Target, UPF0102 protein CW354_07245 from Parvularculaceae: MTPGAETDRRRRAERGGRRAEFLASLTLMLKGFAILERRFKTPAGEIDLIAKRGPLLVFAKVKARGTADQAVEAVTASARRRIERAAGLFLARRAHLAECVMRYDILAVSGLRVRHKPDAWREGE

Starting antibody Fv: VH: QVQLVQSGAEVKKPGASVKVSCKASGYTRFTYIMHWVRQAPGQGLEYMGWINPNNGLTNYAQKFQGRVTMTRDTSISTVYMEVRRLRSDDTAVYYCATGGEGRKVWGQGTLVTVSS VL: DIVMTQSPSSLSASVGDRVTITCRASQNIDKYLHWYQHEPGKAPKLLIYAASKLGGGVTSRFSGSGSGTDFTLTISTLQPEDFATYYCLQHESNPFTFGGGTKVDIK

Computed backbone of the complex, before any changes:
């Protein structure tokens, strides 16, 4: 692998990830969600999208995978815990949202197709 | 849909502890936080804190920090609120409440009397 | 803690009167304010959420307004069932805090 090929591959992967996040956010907006945060980073973890629709507060993981099933399976127990910790820090900064129902979703993006897996996991299970 | 049933009235001596239960029926997949509020005789409503039954996250008003512990047992859809080192001014009706912004469900209240 | 100051602390009114109750926050709480109605011996009842939105099943005689630090609850035409104590609650910051209450008595 040459240095230029490695750099180009990384740039393509970054563009793919950003496109996936854009398509995922558009999907949520079309479903009536307001996007509150994108790429929310904390020392404990990162959340790709945070969105709200009425009483429902969604912490979403976006996966740019070939199939939706692969994307769901790829979210490990360790990744889930990091998202849960980041969600707790987000809520600490936004106390008014504590009254919302929290839900963890996965959005799998393949090409232009977005598969939305609502309620993909629950904390402590 | 959701109904909250609290444990019965209690009489305690100063220095003791009390643990009030709040059982939810009609438990839903998306559980809201459980609020705890009290009202002492002749006084206004006082916010004590909340617990998230899904993850156990809590927040306590400063006045109660160190004396109050809220816990949950998801297997029986129940939240508990314990006050330690009771004083006579802890005599109050204690309420649990849950629900979204636009609709709240309240427990019936639990009278705790602290007297020697 | 955010202090919520209600006024008046009590008032006397007749059936049919327009009643206005105010709540002031010690700092900006945006629109994160609820109004509750409370009768002794009963659980509190949510009337208004997000400063101005009507709670589920609540009659449109009740309305709320304001944002930031100054908030108002209005009862347009007082009914016999409206004689109670009214509380504002802020939920912008932990811990959530109630105002001191406004008792509405029959004149």
């Amino acid at each position: 692998m040459t240095p230029g090929a490695e750099t180009d591959r990384r740039r393509r992967a970054e563009r793919g990830g950003r496109r996936a996040e854009f398509l995922a956010s558009l999907t949520l907006m079309l479903k009536g969600f307001a996007i509150l945060e994108r790429r929310f980073k904390t020392p404990a973890g990162e959340i790709d999208l945070i969105a709200k629709r009425g009483p429902l507060l969604v912490f979403a993981k976006v996966k740019a995978r070939g199939t939706a099933d692969q994307a769901v399976e790829a979210v490990t127990a360790s990744a889930r815990r990091r998202i849960e910790r980041a969600a707790g820090l987000f809520l600490a900064r936004r106390a008014h949202l504590a009254e919302c129902v929290m839900r963890y979703d996965i959005l799998a993006v393949s090409g232009l197709r977005v598969r939305h897996k609502p309620d993909a996991w629950r904390e402590g299970e | 849909q959701v109904q909250l049933v609290q444990s019965g009235a209690e009489v305690k001596k100063p220095g003791a502890s009390v643990k009030v239960s709040c059982k939810a029926s009609g438990y839903t997949r998306f559980t809201y936080i459980m609020h705890w509020v009290r009202q002492a005789p002749g006084q206004g409503l006082e916010y004590m804190g909340w617990i998230n039954p899904n993850n156990g996250l809590t927040n306590y008003a400063q006045k109660f920090q160190g004396r109050v512990t809220m816990t949950r047992d998801t297997s029986i859809s129940t939240v508990y609120m314990e006050v330690r080192r009771l004083r006579s001014d802890d005599t109050a009706v204690y309420y649990c409440a849950t629900g979204g912004e636009g609709r709240k469900v309240w427990g019936q209240g639990t009278l705790v009397t602290v007297s020697s | 803690d955010i202090v919520m100051t209600q006024s008046p602390s009590s008032l006397s009114a007749s059936v049919g009167d327009r009643v206005t109750i105010t709540c002031r926050a010690s700092q900006n709480i945006d629109k994160y304010l609820h109004w509750y109605q409370h009768e002794p011996g009963k659980a509190p009842k949510l009337l208004i959420y997000a400063a101005s939105k009507l709670g589920g099943g609540v009659t449109s005689r009740f309305s709320g307004s304001g944002s930031g630090t100054d908030f108002t609850l209005t009862i347009s035409t007082l009914q016999p069932e409206d004689f109670a104590t009214y509380y504002c609650l802020q939920h912008e910051s932990n811990p959530f805090t109630f105002g001191g209450g406004t008792k509405v008595d029959i004149k």

The site spans a helical stretch of the target from E84 to A98, a loop and strand from E99 to Y104, and loop residues around P55 and R122. Binder residues are marked HC (heavy chain) or LC (light chain) and numbered sequentially along each chain; unmarked residues are the target's. Every structure and binding effect here comes from computation, not experiment.

At the start, E99 forms a salt bridge with HC K104 and hydrogen bonds with HC H35 and LC H34, while LC Y32 and LC H91 hold H96. Each variant is built on the baseline, the best design so far, and compared with it.

Problem 1. Do HC R29→Q, LC H91→T and LC S93→E weaken or strengthen predicted binding?

Solution. They weaken it greatly, and the baseline stays. Beforehand, HC R29 lies against the like-charged R122, LC H91 rests on H96 with a hydrogen bond between their backbones, and LC S93 grazes A95. The variant cannot be placed reliably on the target, so its contacts offer no explanation.

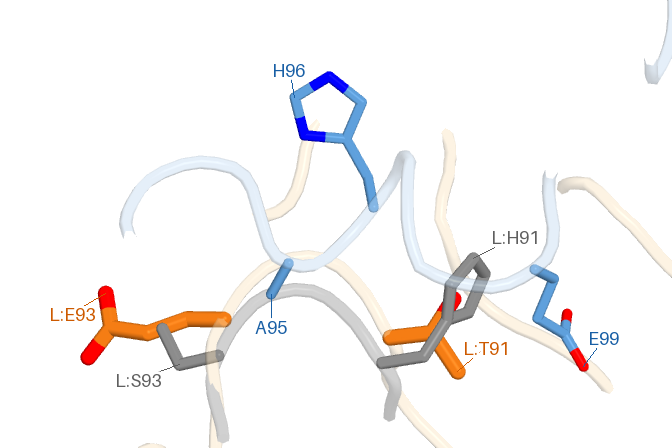
LC H91→T and LC S93→E near A95, H96 and E99, with old side chains gray, new ones orange and target residues blue. Here and below, any dashes link polar atoms that lie close in one sampled model; the description keeps to bonds found in a majority of the models.

Problem 2. Any predicted binding penalty from HC R29→E and HC I33→F?

Solution. Yes, a large one. Glutamate could in principle attract R122, yet no dependable bound structure emerges. HC I33 fits against A98 and E99, where a rigid phenyl ring may be too bulky, but the mutations' effects cannot be separated.

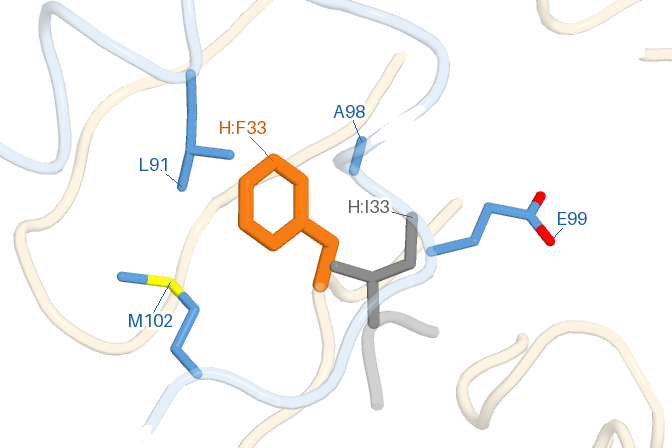
HC I33→F with target L91, A98, E99 and M102.

Problem 3. In your view, do HC I33→M and LC E92→Q make the binder stick better?

Solution. No, predicted binding is worse. HC M33 keeps isoleucine's contact with A98 but trades E99 for L91, while LC position 92 only brushes A95 and H96 either way. HC H35 lets go of E99 and LC Y32 loses its hydrogen bond to H96, losses that may outweigh new packing on G88 and E123.

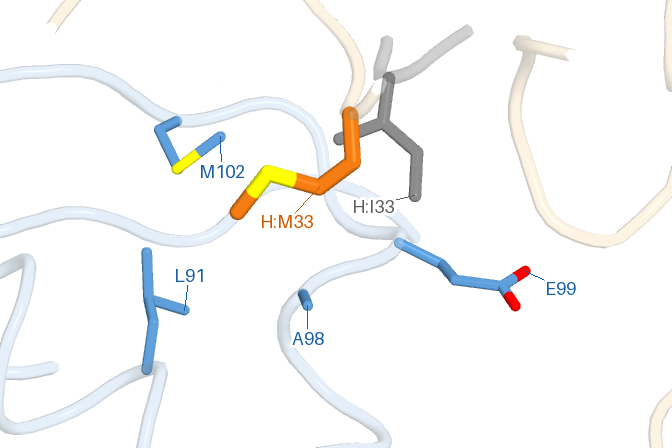
HC I33→M with target L91, A98, E99 and M102.

Problem 4. Do HC R29→F, HC F30→T and HC N55→T weaken or strengthen modelled binding?

Solution. They weaken it. HC position 29 leaves R122, and HC position 55 exchanges packing on E123 for a faint touch of E84. HC position 30, previously without lasting contact, just reaches M102. Although HC L57 gains G88, LC Y32 loses its hydrogen bond to H96, so the interface appears to surrender more than it receives.

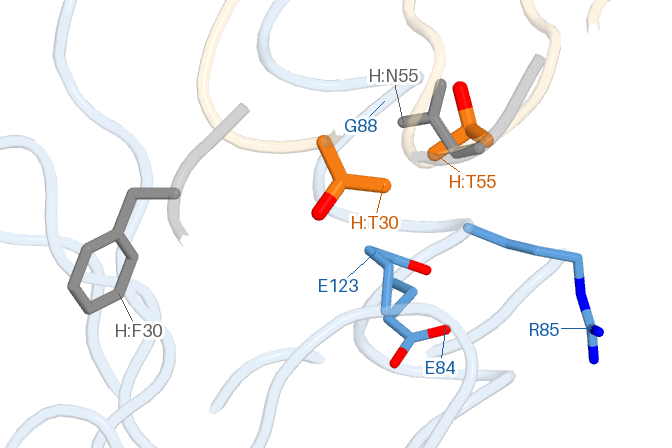
HC N55→T and HC F30→T with target E84, R85, G88 and E123, the old binder overlaid on the new pose.

Problem 5. Is any binding penalty expected from HC R29→L and HC Y32→W?

Solution. Yes, a severe one is predicted. The mutations replace the arginine beside R122 and the tyrosine covering C100 and V101. Tryptophan might crowd that patch, but the modelled complex is too uncertain to show it.

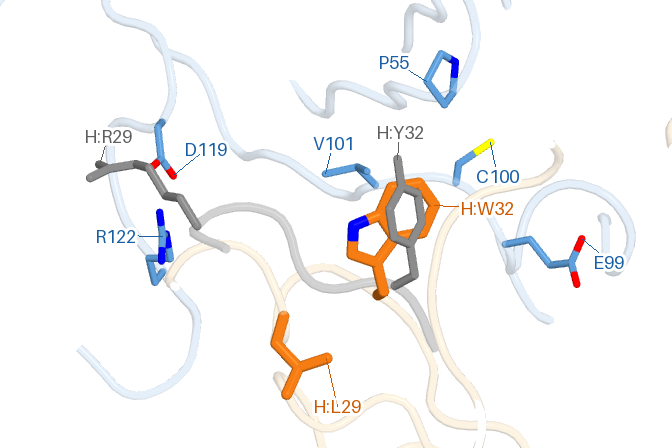
HC Y32→W and HC R29→L with target P55, C100, V101, D119 and R122.

Problem 6. Would you expect HC R29→E and LC S93→L to improve the binder's grip?

Solution. No, computed binding is far worse, with no trustworthy placement. LC S93 hardly meets A95 in the baseline, whereas HC R29 packs against R122. Suspicion falls on losing the arginine, a change shared with earlier setbacks, though it is not tested alone.

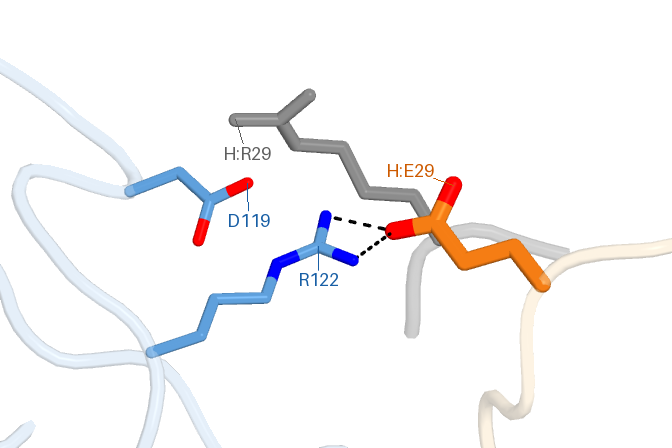
HC R29→E with target D119 and R122.

Problem 7. Do HC I33→A, HC N55→I and LC S93→I weaken or strengthen predicted binding?

Solution. They strengthen it, and all three enter the baseline. Where HC N55 only leaned on E123, isoleucine lies across M102, R103 and Y104, and its backbone hydrogen-bonds to that of E123. Nearby, HC N54 gains hydrogen bonds to R122 and the M102 backbone, and HC L57 meets G88.

HC A33 gives up isoleucine's packing on A98 and E99, HC H35 releases E99, and LC position 93 still only skims A95. Plausibly, the smaller alanine lets CDR-H2 settle a nonpolar side chain on the target strand, but no single mutation can claim the gain.

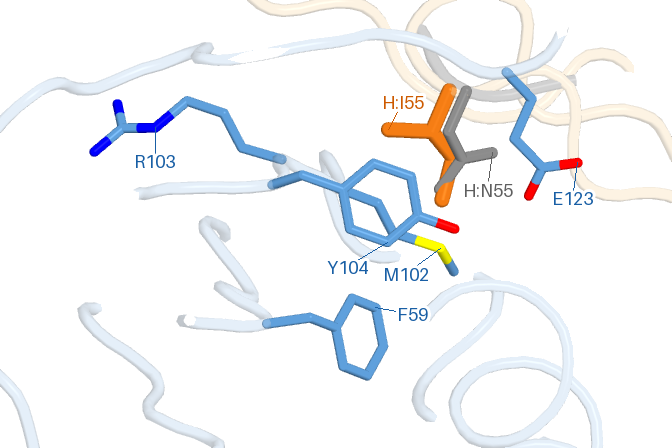
HC N55→I with target M102, R103, Y104 and E123, the old binder overlaid on the new pose.

Problem 8. Any computed binding penalty from HC G56→D, HC G99→S and LC E92→V?

Solution. Yes, a heavy one. HC G56 and HC G99 lightly touch E123 and E99 respectively, and LC E92 hydrogen-bonds to H96. Aspartate could repel E123, replacing glycines could strain the loops, and valine's side chain cannot hydrogen-bond. Without a credible bound structure, these remain guesses.

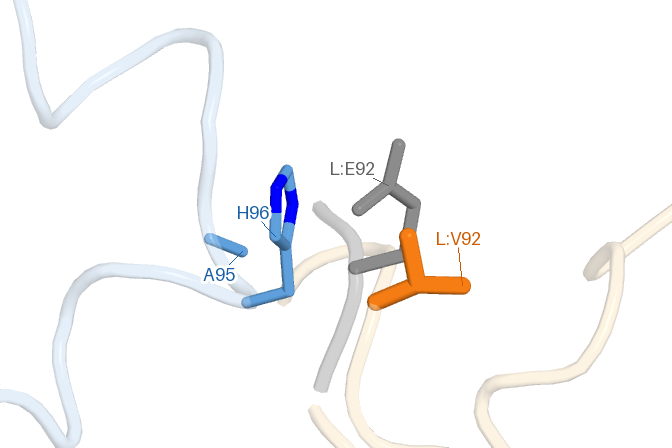
LC E92→V with target A95 and H96.

Problem 9. What is your view: does HC N54→E make the binder stick better?

Solution. No, it worsens predicted binding. Glutamate turns a hydrogen bond with R122 into a salt bridge, but the bond to the M102 backbone disappears, as does HC F30 packing on R103. Asparagine's amide can donate a hydrogen bond and a carboxylate cannot, which probably matters more here than pairing charges.

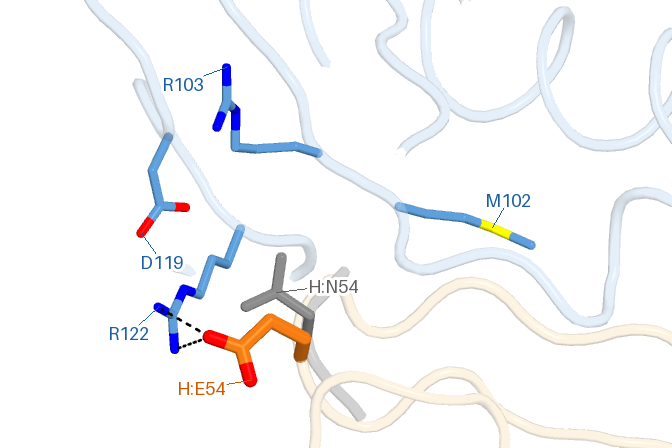
HC N54→E with target M102, R103, D119 and R122.

Problem 10. Do HC R29→Y, HC N54→E and HC G56→K weaken or strengthen computed binding?

Solution. They weaken it sharply. HC E54 again pairs with R122 at the expense of the M102 bond, and HC F30 again leaves R103. HC position 29 loses its light touch on R122. HC K56 packs against E123, which glycine only grazed, and HC R72 gains a salt bridge there. These contacts do not fully explain so large a drop.

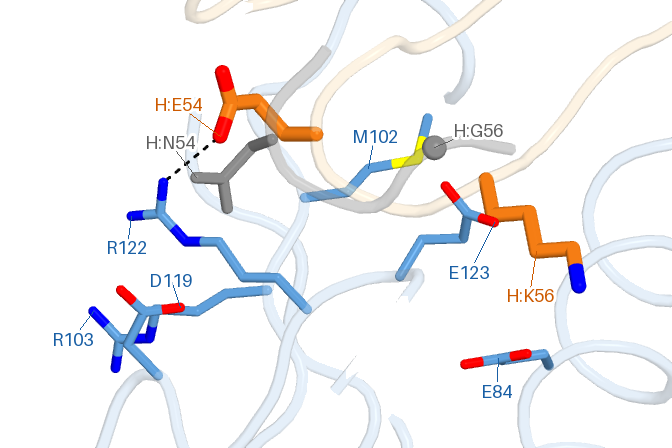
HC N54→E and HC G56→K with target M102, R103, R122 and E123.

Problem 11. Any predicted binding penalty from HC G100→F?

Solution. None; the prediction is a bonus, and the mutation joins the baseline. Glycine scarcely reaches E99, whereas the phenyl ring lies against P55, E99 and C100. HC N52 gains a hydrogen bond to the C100 backbone, the HC E101 backbone bonds to E99, and HC L57 meets E123, though LC H34 loses its bond to E99. This lone mutation earns the credit, probably by covering unused surface; aromatic rings pack well against proline.

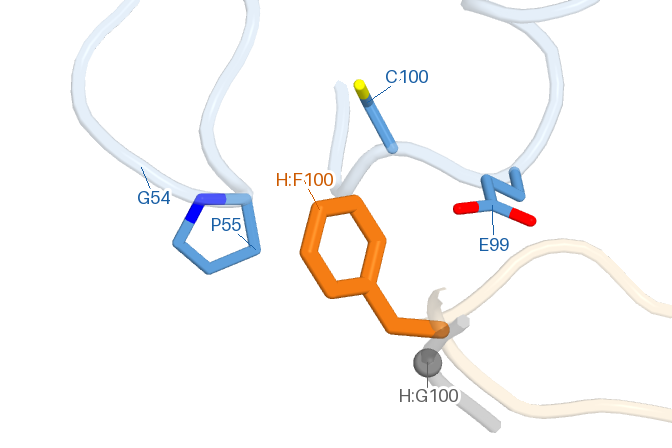
HC G100→F with target G54, P55, E99 and C100.

Problem 12. Would you say HC L57→Y and LC Y32→L help the binder hold on?

Solution. No, modelled binding is worse. HC position 57 shifts from A87 and E123 to G88 and L91, while LC position 32 stays against H96. Packing appears at A95 and A98, but hydrogen bonds vanish between HC N54 and R122, HC E101 and E99, and LC H91 and H96. Such scattered losses suggest that the whole binder shifts.

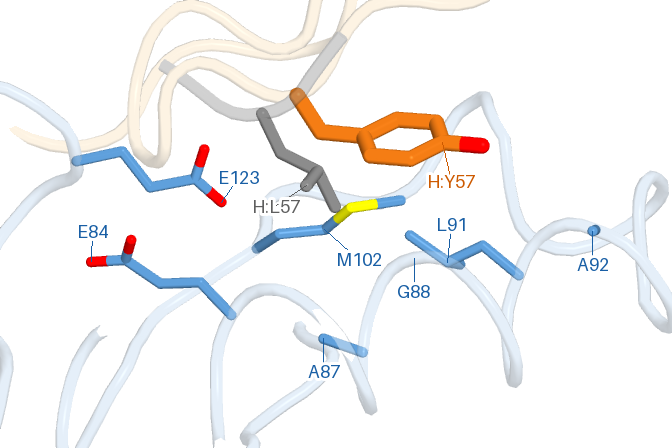
HC L57→Y with target A87, G88, L91 and E123.

Problem 13. Do HC N52→S and LC H91→N weaken or strengthen predicted binding?

Solution. They strengthen it, and both are carried forward. HC S52 stays against M102 but drops asparagine's hydrogen bond to the C100 backbone, which now pairs with the backbone of HC A33. LC N91 preserves histidine's packing and backbone bond with H96. HC H35 gains A98, while LC E92 loses a backbone bond with A95. Smaller side chains may let the target loop approach more closely, though either mutation could be responsible.

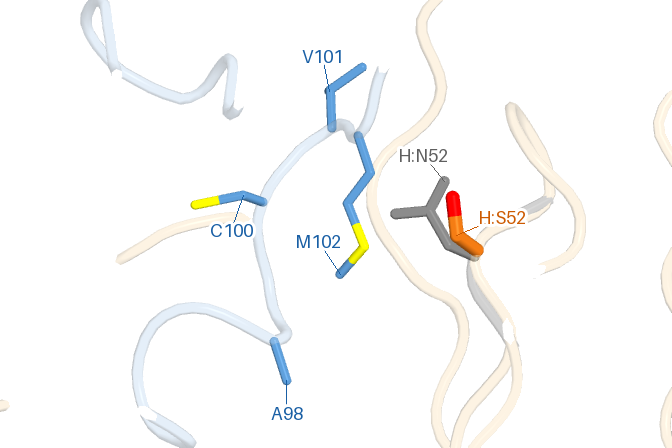
HC N52→S with target A98, C100, V101 and M102.

Problem 14. Any modelled binding penalty from HC L57→V and LC Y32→Q?

Solution. Yes, a penalty. HC L57 rests on A87, G88 and E123, whereas the shorter valine makes only glancing contacts. LC Q32 meets H96 as tyrosine does. Despite new LC contacts with A92 and A98, the backbone bond between HC A33 and C100 is lost. Reduced reach at HC position 57 is a plausible contributor.

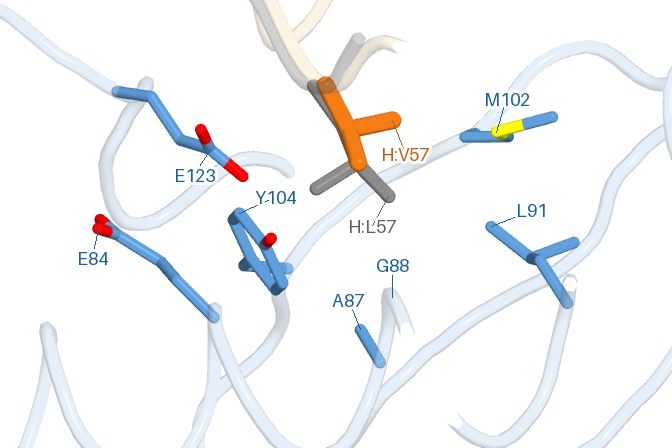
HC L57→V with target A87, G88, L91, M102 and E123.

Problem 15. In your judgment, do HC F30→L, HC Y32→M and LC N91→A make the binder stick better?

Solution. No, predicted binding worsens. HC position 30 loses V101 and R103, HC position 32 keeps V101 but loses P55, and LC A91 retains the backbone bond to H96 without the packing. The HC R29 salt bridge to D119 and the HC A33 bond to C100 also go. New polar links to E125, R94 and A95 apparently cannot compensate.

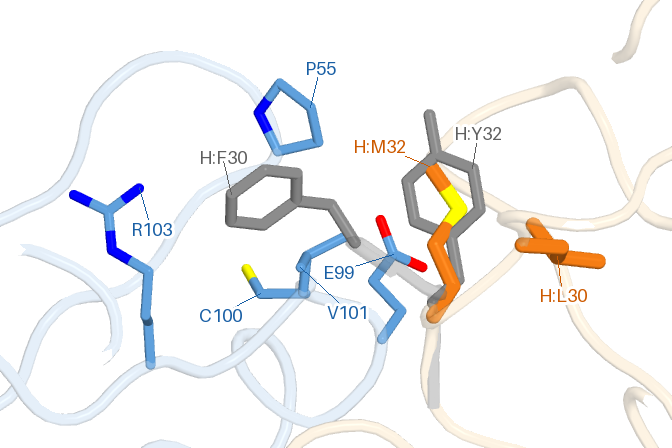
HC Y32→M and HC F30→L with target P55, V101 and R103.

The best design is variant 13, predicted to bind far better than the start. It carries HC I33→A, HC N52→S, HC N55→I, HC G100→F, LC H91→N and LC S93→I.

Its sequence: VH: QVQLVQSGAEVKKPGASVKVSCKASGYTRFTYAMHWVRQAPGQGLEYMGWISPNIGLTNYAQKFQGRVTMTRDTSISTVYMEVRRLRSDDTAVYYCATGFEGRKVWGQGTLVTVSS VL: DIVMTQSPSSLSASVGDRVTITCRASQNIDKYLHWYQHEPGKAPKLLIYAASKLGGGVTSRFSGSGSGTDFTLTISTLQPEDFATYYCLQNEINPFTFGGGTKVDIK

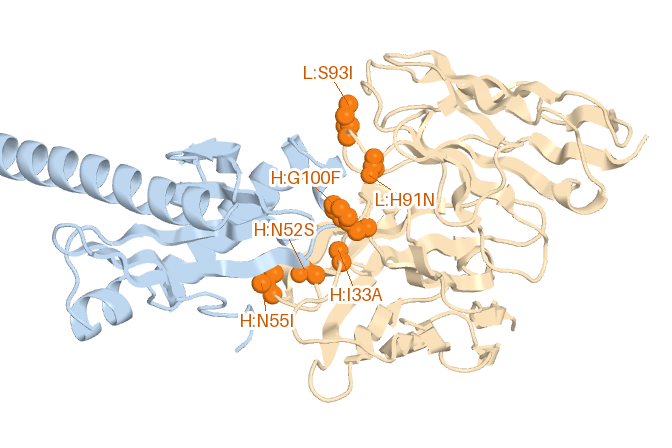
The whole final complex, target pale blue and binder pale orange, with side chains that differ from the start as orange spheres.

Against this target, the predictions favor nonpolar packing around hydrogen bonds to the target's backbone. They favor an aromatic ring at HC position 100 against P55 and E99, and asparagine over glutamate at HC position 54 for M102 and R122; both preferences rest on single mutations.

Combined mutations suggest aromatics at HC positions 30 and 32 around V101, isoleucine at HC position 55 on the strand, leucine at HC position 57 against the helix, and small residues at HC positions 33 and 52. The best model also keeps positive HC K104 at E99, with LC Y32, LC N91 and LC E92 supplying packing and hydrogen bonds around H96.

The predictions disfavor trading the M102 backbone bond for a salt bridge. More tentatively, they argue against replacing HC G56 or HC R29: every variant that does so fares worse, always alongside other mutations, and the arginine, despite neighboring R122, ends up paired with D119.